The starting design is a 91-residue minibinder that lays two helices and a loop against a helix and a neighbouring strand of its target, a Type VII secretion system protein EssD-like domain-containing protein from Daphnia. Every structure and every verdict on binding here is computed, not measured.

Target sequence: MSNDKSVKVKVLEKKNEYRKVYAVVRSENFGNGSTVSINNEQKKQLGIDGDYHAGHIIAKMLGGSGSDVNNLVPMHKSFNNSAYKSFEFEVRKMIEDSEKFYPGKQVEARITVSLFYNQGSNKPYRIKYDVAMYANGVEKPSYVGDFKLNENGRD

Starting design: MEEEDFDEKEIEKASKLLDISKKFMDALRESGIDQDKLAKAYDLFLEFRSKVKFNNPDEESIEELERFVEKIKKVIQDDDIDEKLDKLLDE

Co-folded model of the target and the binder:
């Protein structure tokens, strides 16, 4: 996928109990996301076992890749993701609306994602999004989404 | 608080925020005001929206955003829209 317009996820920080990743999302990325497609070795690396399946960090609807291990996180099958999906939809709408209200300007969301782990775990219990909108490189206010990822998305 | 009650409240808040945002965007798009004022009003909306978390937002922050949206919608419908909008946005 060398000419792939999916969102690229960069690892900014990696510690025992914490990871931080970064992505830039533009409307040109929409429609270029992909469903989860990883092999057994990758599943082991990510902690995708038992009742956990791979979930996107940057949503497919935003252009997030399902084959980029930097964009995947183990999520418990019972996680209630209704609010999480609403957040993903709203981020997409913010980009689309910003393009309409800033015509002729290059709009992007610069998204920083923090993943929190209990000691010894490879399954994050919390994922926090910081979404900063930009128009022609001028920063707008940041927006926060902060979700629990344990069983039923709560612990 | 029960697990089911929490989910329902969070879903209701998320739905309310989407509705507030949609109504605001529709009002701006239908207003016919010049592009500089549209962008300025949208900038201010983004500022108020940034005070509201995507998940489990404070009720007060939702109410503040809603009050702002209603204030702007009123100004947009006024014959003196450009002058009133400038005054509002300079506050």
């Amino acid at each position: 996928m060398s000419n792939d317009k999916s969102v690229k996820v960069k690892v900014l920080e990696k510690k025992n109990e914490y990871r931080k990743v970064y992505a830039v999302v533009r409307s040109e990325n929409f429609g270029n996301g992909s469903t989860v497609s990883i092999n057994n070795e990758q599943k082991k690396q990510l902690g995708i076992d038992g009742d956990y399946h791979a979930g996107h960090i940057i949503a497919k609807m935003l252009g997030g890749s399902g084959s980029d291990v930097n964009n995947l996180v183990p999520m418990h099958k019972s996680f209630n993701n209704s609010a999480y999906k609403s957040f993903e939809f709203e981020v997409r709408k913010m980009i689309e609306d910003s393009e309409k209200f800033y015509p002729g300007k290059q709009v992007e969301a610069r998204i920083t994602v923090s993943l929190f782990y209990n000691q010894g775990s490879n399954k994050p219990y919390r994922i926090k999004y910081d979404v900063a909108m930009y128009a022609n490189g001028v920063e707008k206010p940041s927006y926060v989404g902060d979700f629990k990822l344990n069983e039923n998305g709560r612990d | 608080m029960e697990e089911e009650d929490f989910d329902e409240k969070e879903i209701e808040k998320a739905s309310k925020l989407l509705d507030i945002s949609k109504k605001f965007m529709d009002a701006l798009r239908e207003s016919g005001i010049d592009q500089d004022k549209l962008a300025k009003a949208y900038d201010l909306f983004l500022e108020f929206r940034s005070k509201v978390k995507f998940n489990n937002p404070d009720e007060e922050s939702i109410e503040e955003l809603e009050r702002f949206v209603e204030k702007i919608k009123k100004v947009i419908q006024d014959d003196d829209i450009d002058e009133k909008l400038d005054k509002l946005l300079d506050e």

On binder helix 1, Leu18 rests against target Phe89, while Met25 and Leu28 meet target Phe101. Helix 2 sets Tyr42 among target Asp97, Ser98, Phe101 and Tyr102, and pairs Arg49 with target Glu90. In the following loop, Phe54 lies between the target's helix and strand. Each mutant is compared with the parent, the best design so far, and residues belong to the binder unless assigned to the target.

## Mutant 1

Ile11Gly/Ser21Arg, in helix 1, is predicted to be helpful. Ser21 only grazes target Glu90, whereas arginine forms salt bridges with target Glu90 and Asp97 and lies against Met94 between them. Position 11 makes little contact either way. Elsewhere, Leu18 gains target Ser86, and Asp7 loses its hydrogen bond to target Asn80. The new charge pairs probably explain the gain, although the substitutions are not tested separately. Both are carried forward.

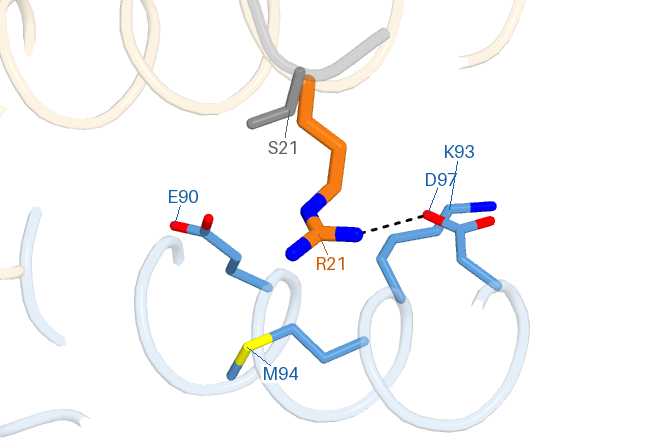
Ser21Arg, with the old side chain in gray, the new one in orange, and target Glu90, Lys93, Met94 and Asp97 in blue. Here and below, any dashes link polar atoms that lie close in one sampled model; the text goes by what most predictions agree on, which may be fewer bonds.

## Mutant 2

Asp7Trp/Met25Tyr is expected to hurt badly. Trp7 still touches target Asn80, but Tyr25 keeps only target Phe101, giving up methionine's contact with target Asp97. Glu10 and Leu18 also lose packing, suggesting that the bulkier rings unsettle helix 1. The parent stays.

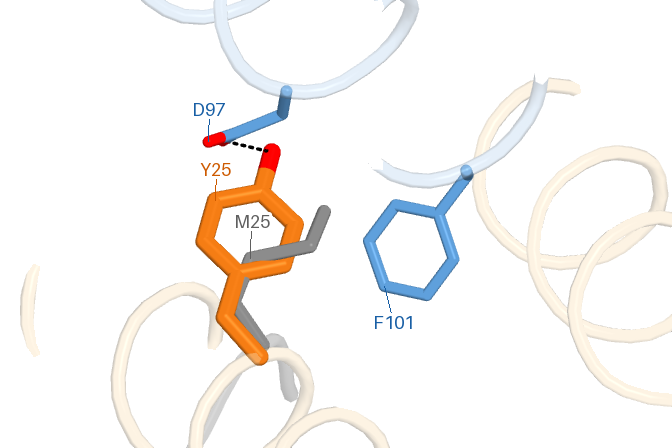
Met25Tyr beside target Asp97 and Phe101.

## Mutant 3

Arg21Val/Glu47Asp is predicted to be harmful and is dropped. Short, uncharged valine forfeits both salt bridges and the contact with target Met94, while position 47 in helix 2 merely brushes target Pro141 with either acid. Leu18 and Leu46 each lose some packing too, but the missing arginine seems the likelier cause.

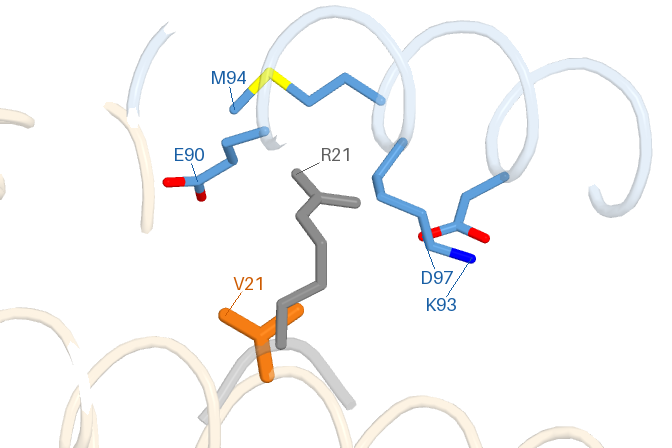
Arg21Val with target Glu90, Lys93, Met94 and Asp97.

## Mutant 4

Leu28Arg/Arg49Pro is predicted to be very harmful and is discarded. No reliable binding arrangement emerges, so only the parent's contacts offer clues. Proline would remove the salt bridge to target Glu90 and, lacking an amide hydrogen, could disrupt helix 2. Arg28 would put a charge where leucine covers target Phe101.

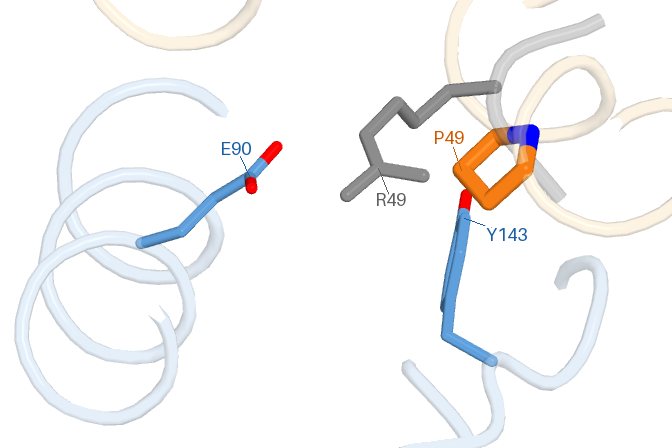
Arg49Pro, overlaid on the parent's pose, with target Glu90 and Tyr143.

## Mutant 5

The pair Arg21Asn/Ser50Ala is expected to hurt, so the parent stands. Asparagine loses arginine's salt bridges, suggesting that polarity cannot replace length and charge. In helix 2, alanine gives up serine's packing against target Tyr143, and Glu10 and Leu18 lose contacts as well.

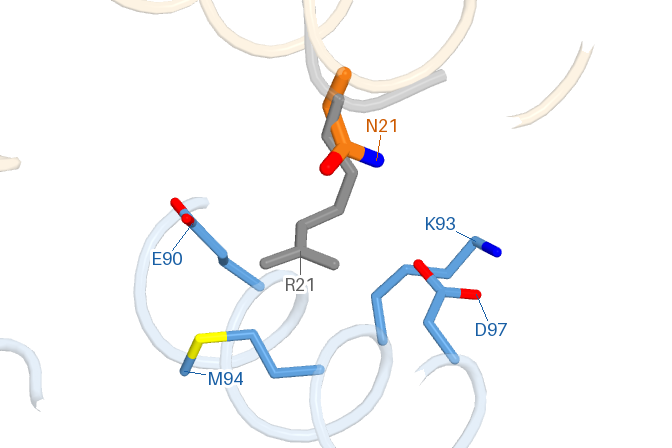
Arg21Asn with target Glu90, Lys93, Met94 and Asp97.

## Mutant 6

Arg29Ser/Asn55Gly is expected to help. In helix 1, Arg29 has no stable partner in the parent, whereas serine hydrogen-bonds to target Lys100. In the loop, glycine gives up asparagine's hydrogen bond to the backbone of target Asp146 and most of its packing. Arg21 also settles against target Glu90. The new contacts or a more flexible loop may outweigh the losses. This mutant becomes the parent.

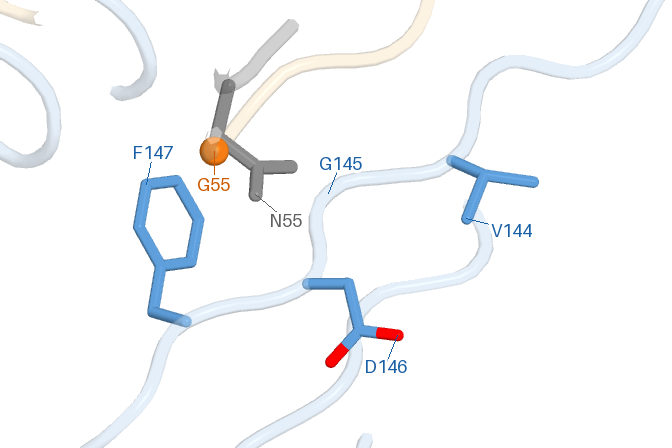
Asn55Gly beside target Val144, Gly145, Asp146 and Phe147.

## Mutant 7

Tyr42Phe/Phe54Asn is predicted to be harmful and is not kept. Phe42 preserves the ring packing but loses the hydrogen bonds to target Met94 and Ser98. Asn54 trades packing against target Val144 and Gly145 for new hydrogen bonds, including one to target Glu90, which loses its salt bridge to Arg21. The added contacts apparently fail to repay these losses.

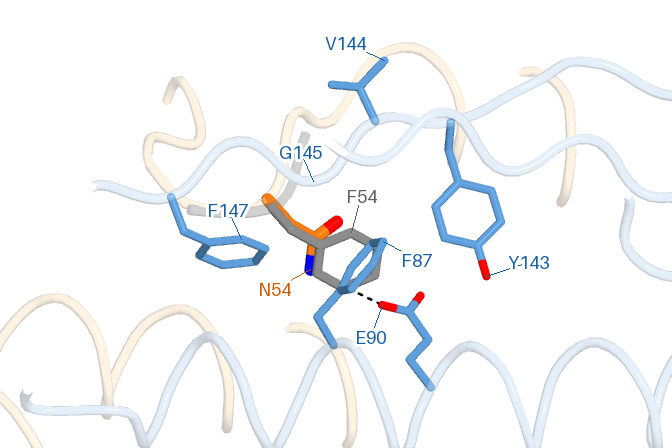
Phe54Asn among target Phe87, Glu90, Tyr143, Val144, Gly145 and Phe147.

## Mutant 8

Leu17Ile/Ser50Gly is expected to hurt greatly, leaving the parent in place. Both positions hardly reach the target before or after, so their contacts do not explain the result. Glycine and β-branched isoleucine suit helices less well than the residues they replace, which might account for the packing lost at Ala14, Leu18 and Arg21.

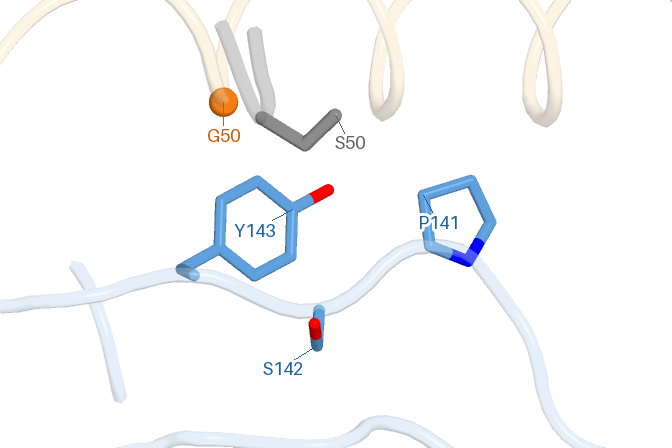
Ser50Gly near target Pro141, Ser142 and Tyr143.

## Mutant 9

Leu46Trp/Lys53Met is predicted to be severely harmful and is rejected. The binder can no longer be placed with confidence. In the parent, Leu46 of helix 2 fits against target Tyr102, Lys140 and Pro141, while loop residue Lys53 only skims target Val144. Tryptophan may simply be too large for leucine's space.

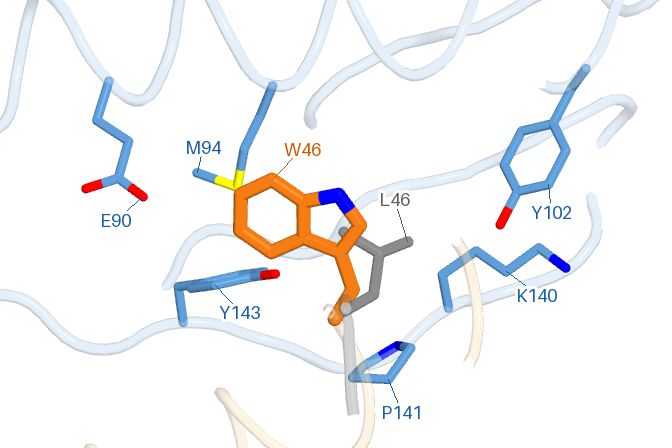
Leu46Trp, overlaid on the parent's pose, with target Glu90, Met94, Tyr102, Lys140, Pro141 and Tyr143.

## Mutant 10

Introducing Ala14Phe/Gly55Phe is expected to hurt badly, and neither substitution is retained. In helix 1, position 14 shifts its contact from target Ala83 to target Ser86, which Leu18 loses. Arg21 and Ser29 also lose contacts, as though the ring wedges the helix outward. Phe55 scarcely reaches target Phe147.

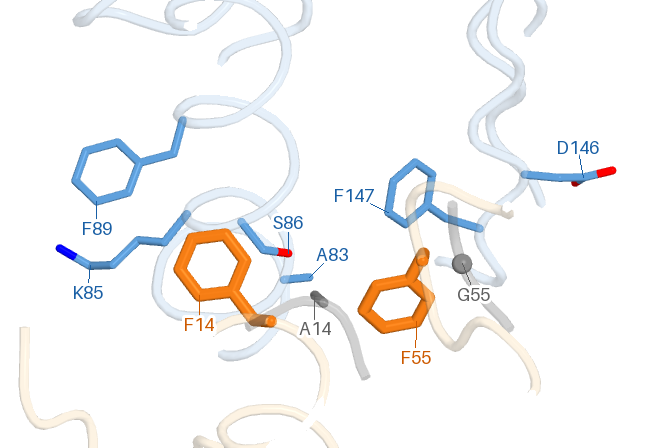
Ala14Phe/Gly55Phe with target Ala83, Lys85, Ser86, Phe89, Asp146 and Phe147.

## Mutant 11

Gly11Ile/Tyr42Glu is predicted to be very harmful, yielding no dependable complex, and is set aside. The starting design accommodates Ile11, so suspicion falls on Glu42. It removes a well-packed ring and would bring a negative charge close to target Asp97.

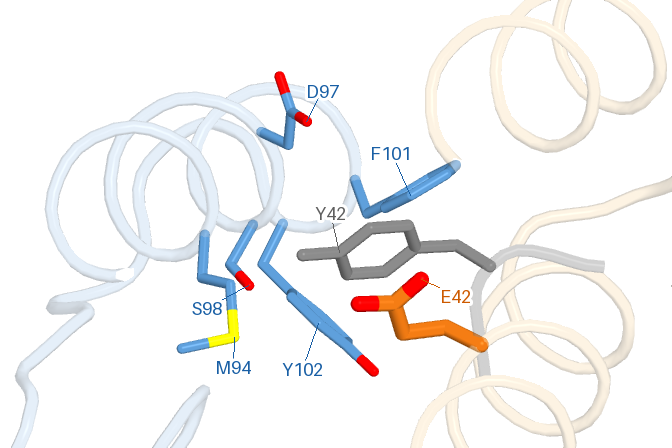
Tyr42Glu, overlaid on the parent's pose, with target Met94, Asp97, Ser98, Phe101 and Tyr102.

## Mutant 12

Asp34Pro/Tyr42Phe is expected to hurt, so the parent remains. Loop position 34 has no lasting target contact with either residue. Phe42 packs as tyrosine does but cannot hydrogen-bond to target Ser98 or the backbone of target Met94. Together with mutant 7, this suggests that the hydroxyl matters, although proline could also affect the loop.

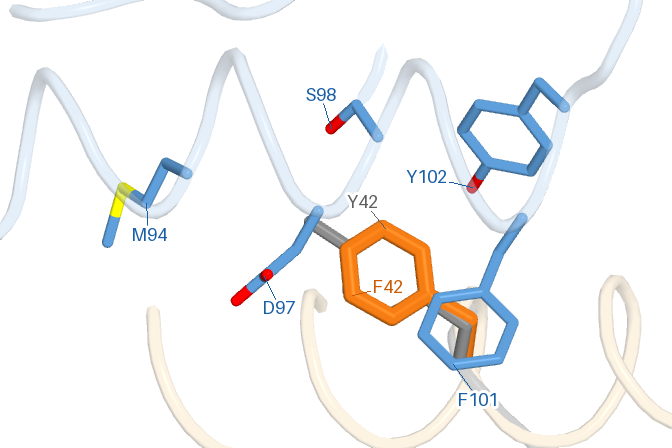
Tyr42Phe among target Met94, Asp97, Ser98, Phe101 and Tyr102.

## Mutant 13

Met25Ile/Ser29Arg is predicted to be harmless but brings no gain, so the parent is kept. Isoleucine preserves methionine's packing against target Asp97 and Phe101. Arg29 replaces the hydrogen bond to target Lys100 with a nearby like charge. Either that bond is worth little or the substitutions offset each other.

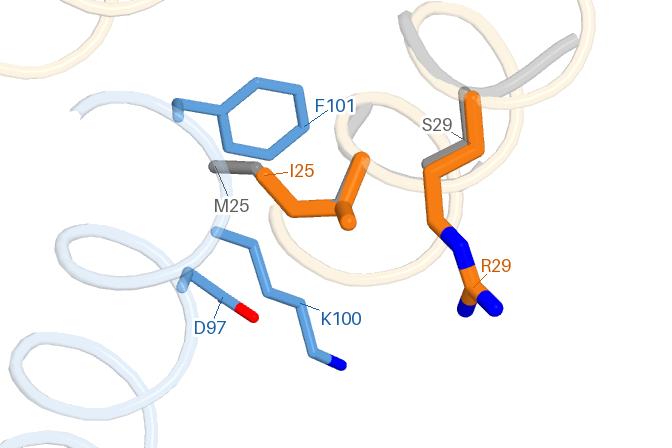
Met25Ile/Ser29Arg with target Asp97, Lys100 and Phe101.

## Mutant 14

The combination Ala14Ile/Lys53Phe is expected to hurt severely and is dropped. Like Phe14, Ile14 meets target Ser86 instead of target Ala83, while Leu18 and Arg21 lose packing. Phe53 makes only glancing contact with target Tyr143. The repeated pattern suggests that position 14 has little room to spare.

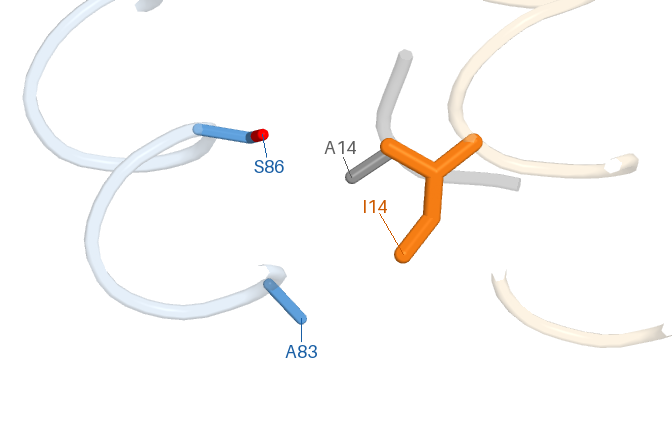
Ala14Ile beside target Ala83 and Ser86.

## Mutant 15

Arg49Lys/Phe54Pro is predicted to be highly harmful and goes no further. Lysine touches target Met94 and Tyr143 but, despite its charge, loses the salt bridge to target Glu90. Proline retains some packing yet loses the backbone hydrogen bond with target Val144, perhaps because it has no amide hydrogen to donate. Either loss could matter, as could reduced packing at Ala14 and Leu18.

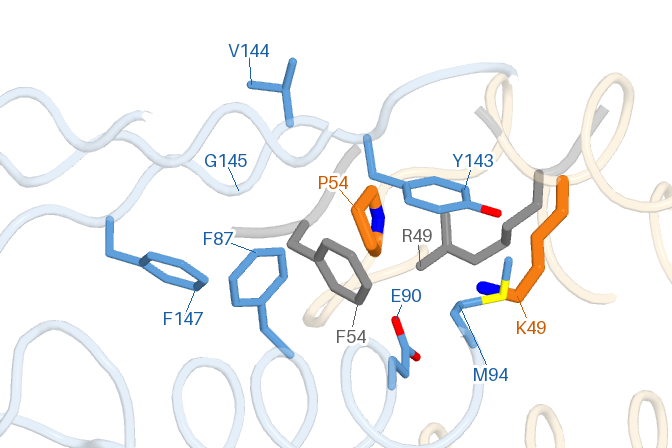
Arg49Lys/Phe54Pro with target Phe87, Glu90, Met94, Tyr143, Val144, Gly145 and Phe147.

## Mutant 16

Arg21Trp/Phe45Tyr is expected to hurt and is not adopted. Tryptophan lies against target Lys93 and hydrogen-bonds to target Asp97, but cannot form arginine's salt bridges, and Ala14 and Leu18 lose packing. Position 45 in helix 2 has no consistent target contact either way. Bulk appears to be a poor substitute for charge at position 21.

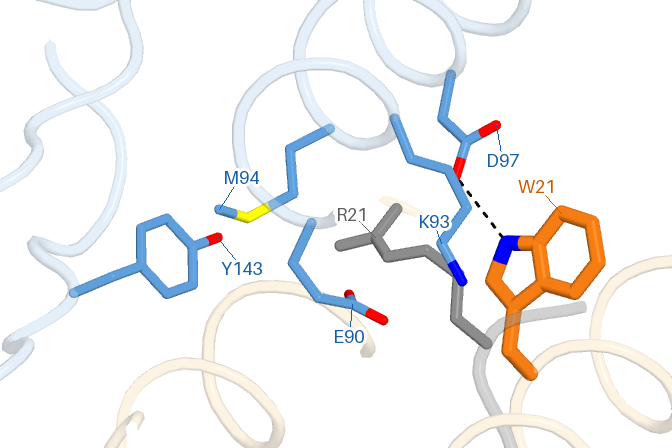
Arg21Trp with target Glu90, Lys93, Met94, Asp97 and Tyr143.

## What the target wants

The best design is mutant 6, which carries Ile11Gly/Ser21Arg/Arg29Ser/Asn55Gly. It is predicted to bind better than the starting design, and its interface is modelled with confidence.

Final design: MEEEDFDEKEGEKASKLLDIRKKFMDALSESGIDQDKLAKAYDLFLEFRSKVKFGNPDEESIEELERFVEKIKKVIQDDDIDEKLDKLLDE

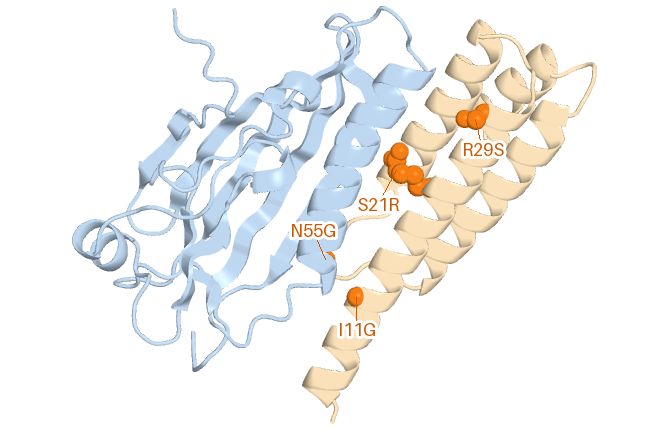
The final complex, with the target in pale blue, the binder in pale orange and side chains that differ from the start as orange spheres.

Because all substitutions come in pairs, preferences at single positions remain inferences. The predictions favor arginine at binder positions 21 and 49, the first spanning target Glu90 and Asp97 and the second reinforcing the hold on that glutamate. They favor tyrosine at 42, with its ring against target Phe101 and Tyr102 and its hydroxyl bonded to target Ser98. Nearby they favor medium-sized hydrophobic side chains: leucine at 28 and 46, and methionine or isoleucine at 25. Toward the other end, a small Ala14 accompanies good packing by Leu18, and Phe54 supplies both a ring and a backbone hydrogen bond to the target's strand.

The same predictions argue against neutral residues at 21, added bulk at 14, 25 or 46, and an acid or a missing hydroxyl at 42. They also disfavor proline at 49 or 54 and glycine at 50, although glycine is accommodated at 11 and 55.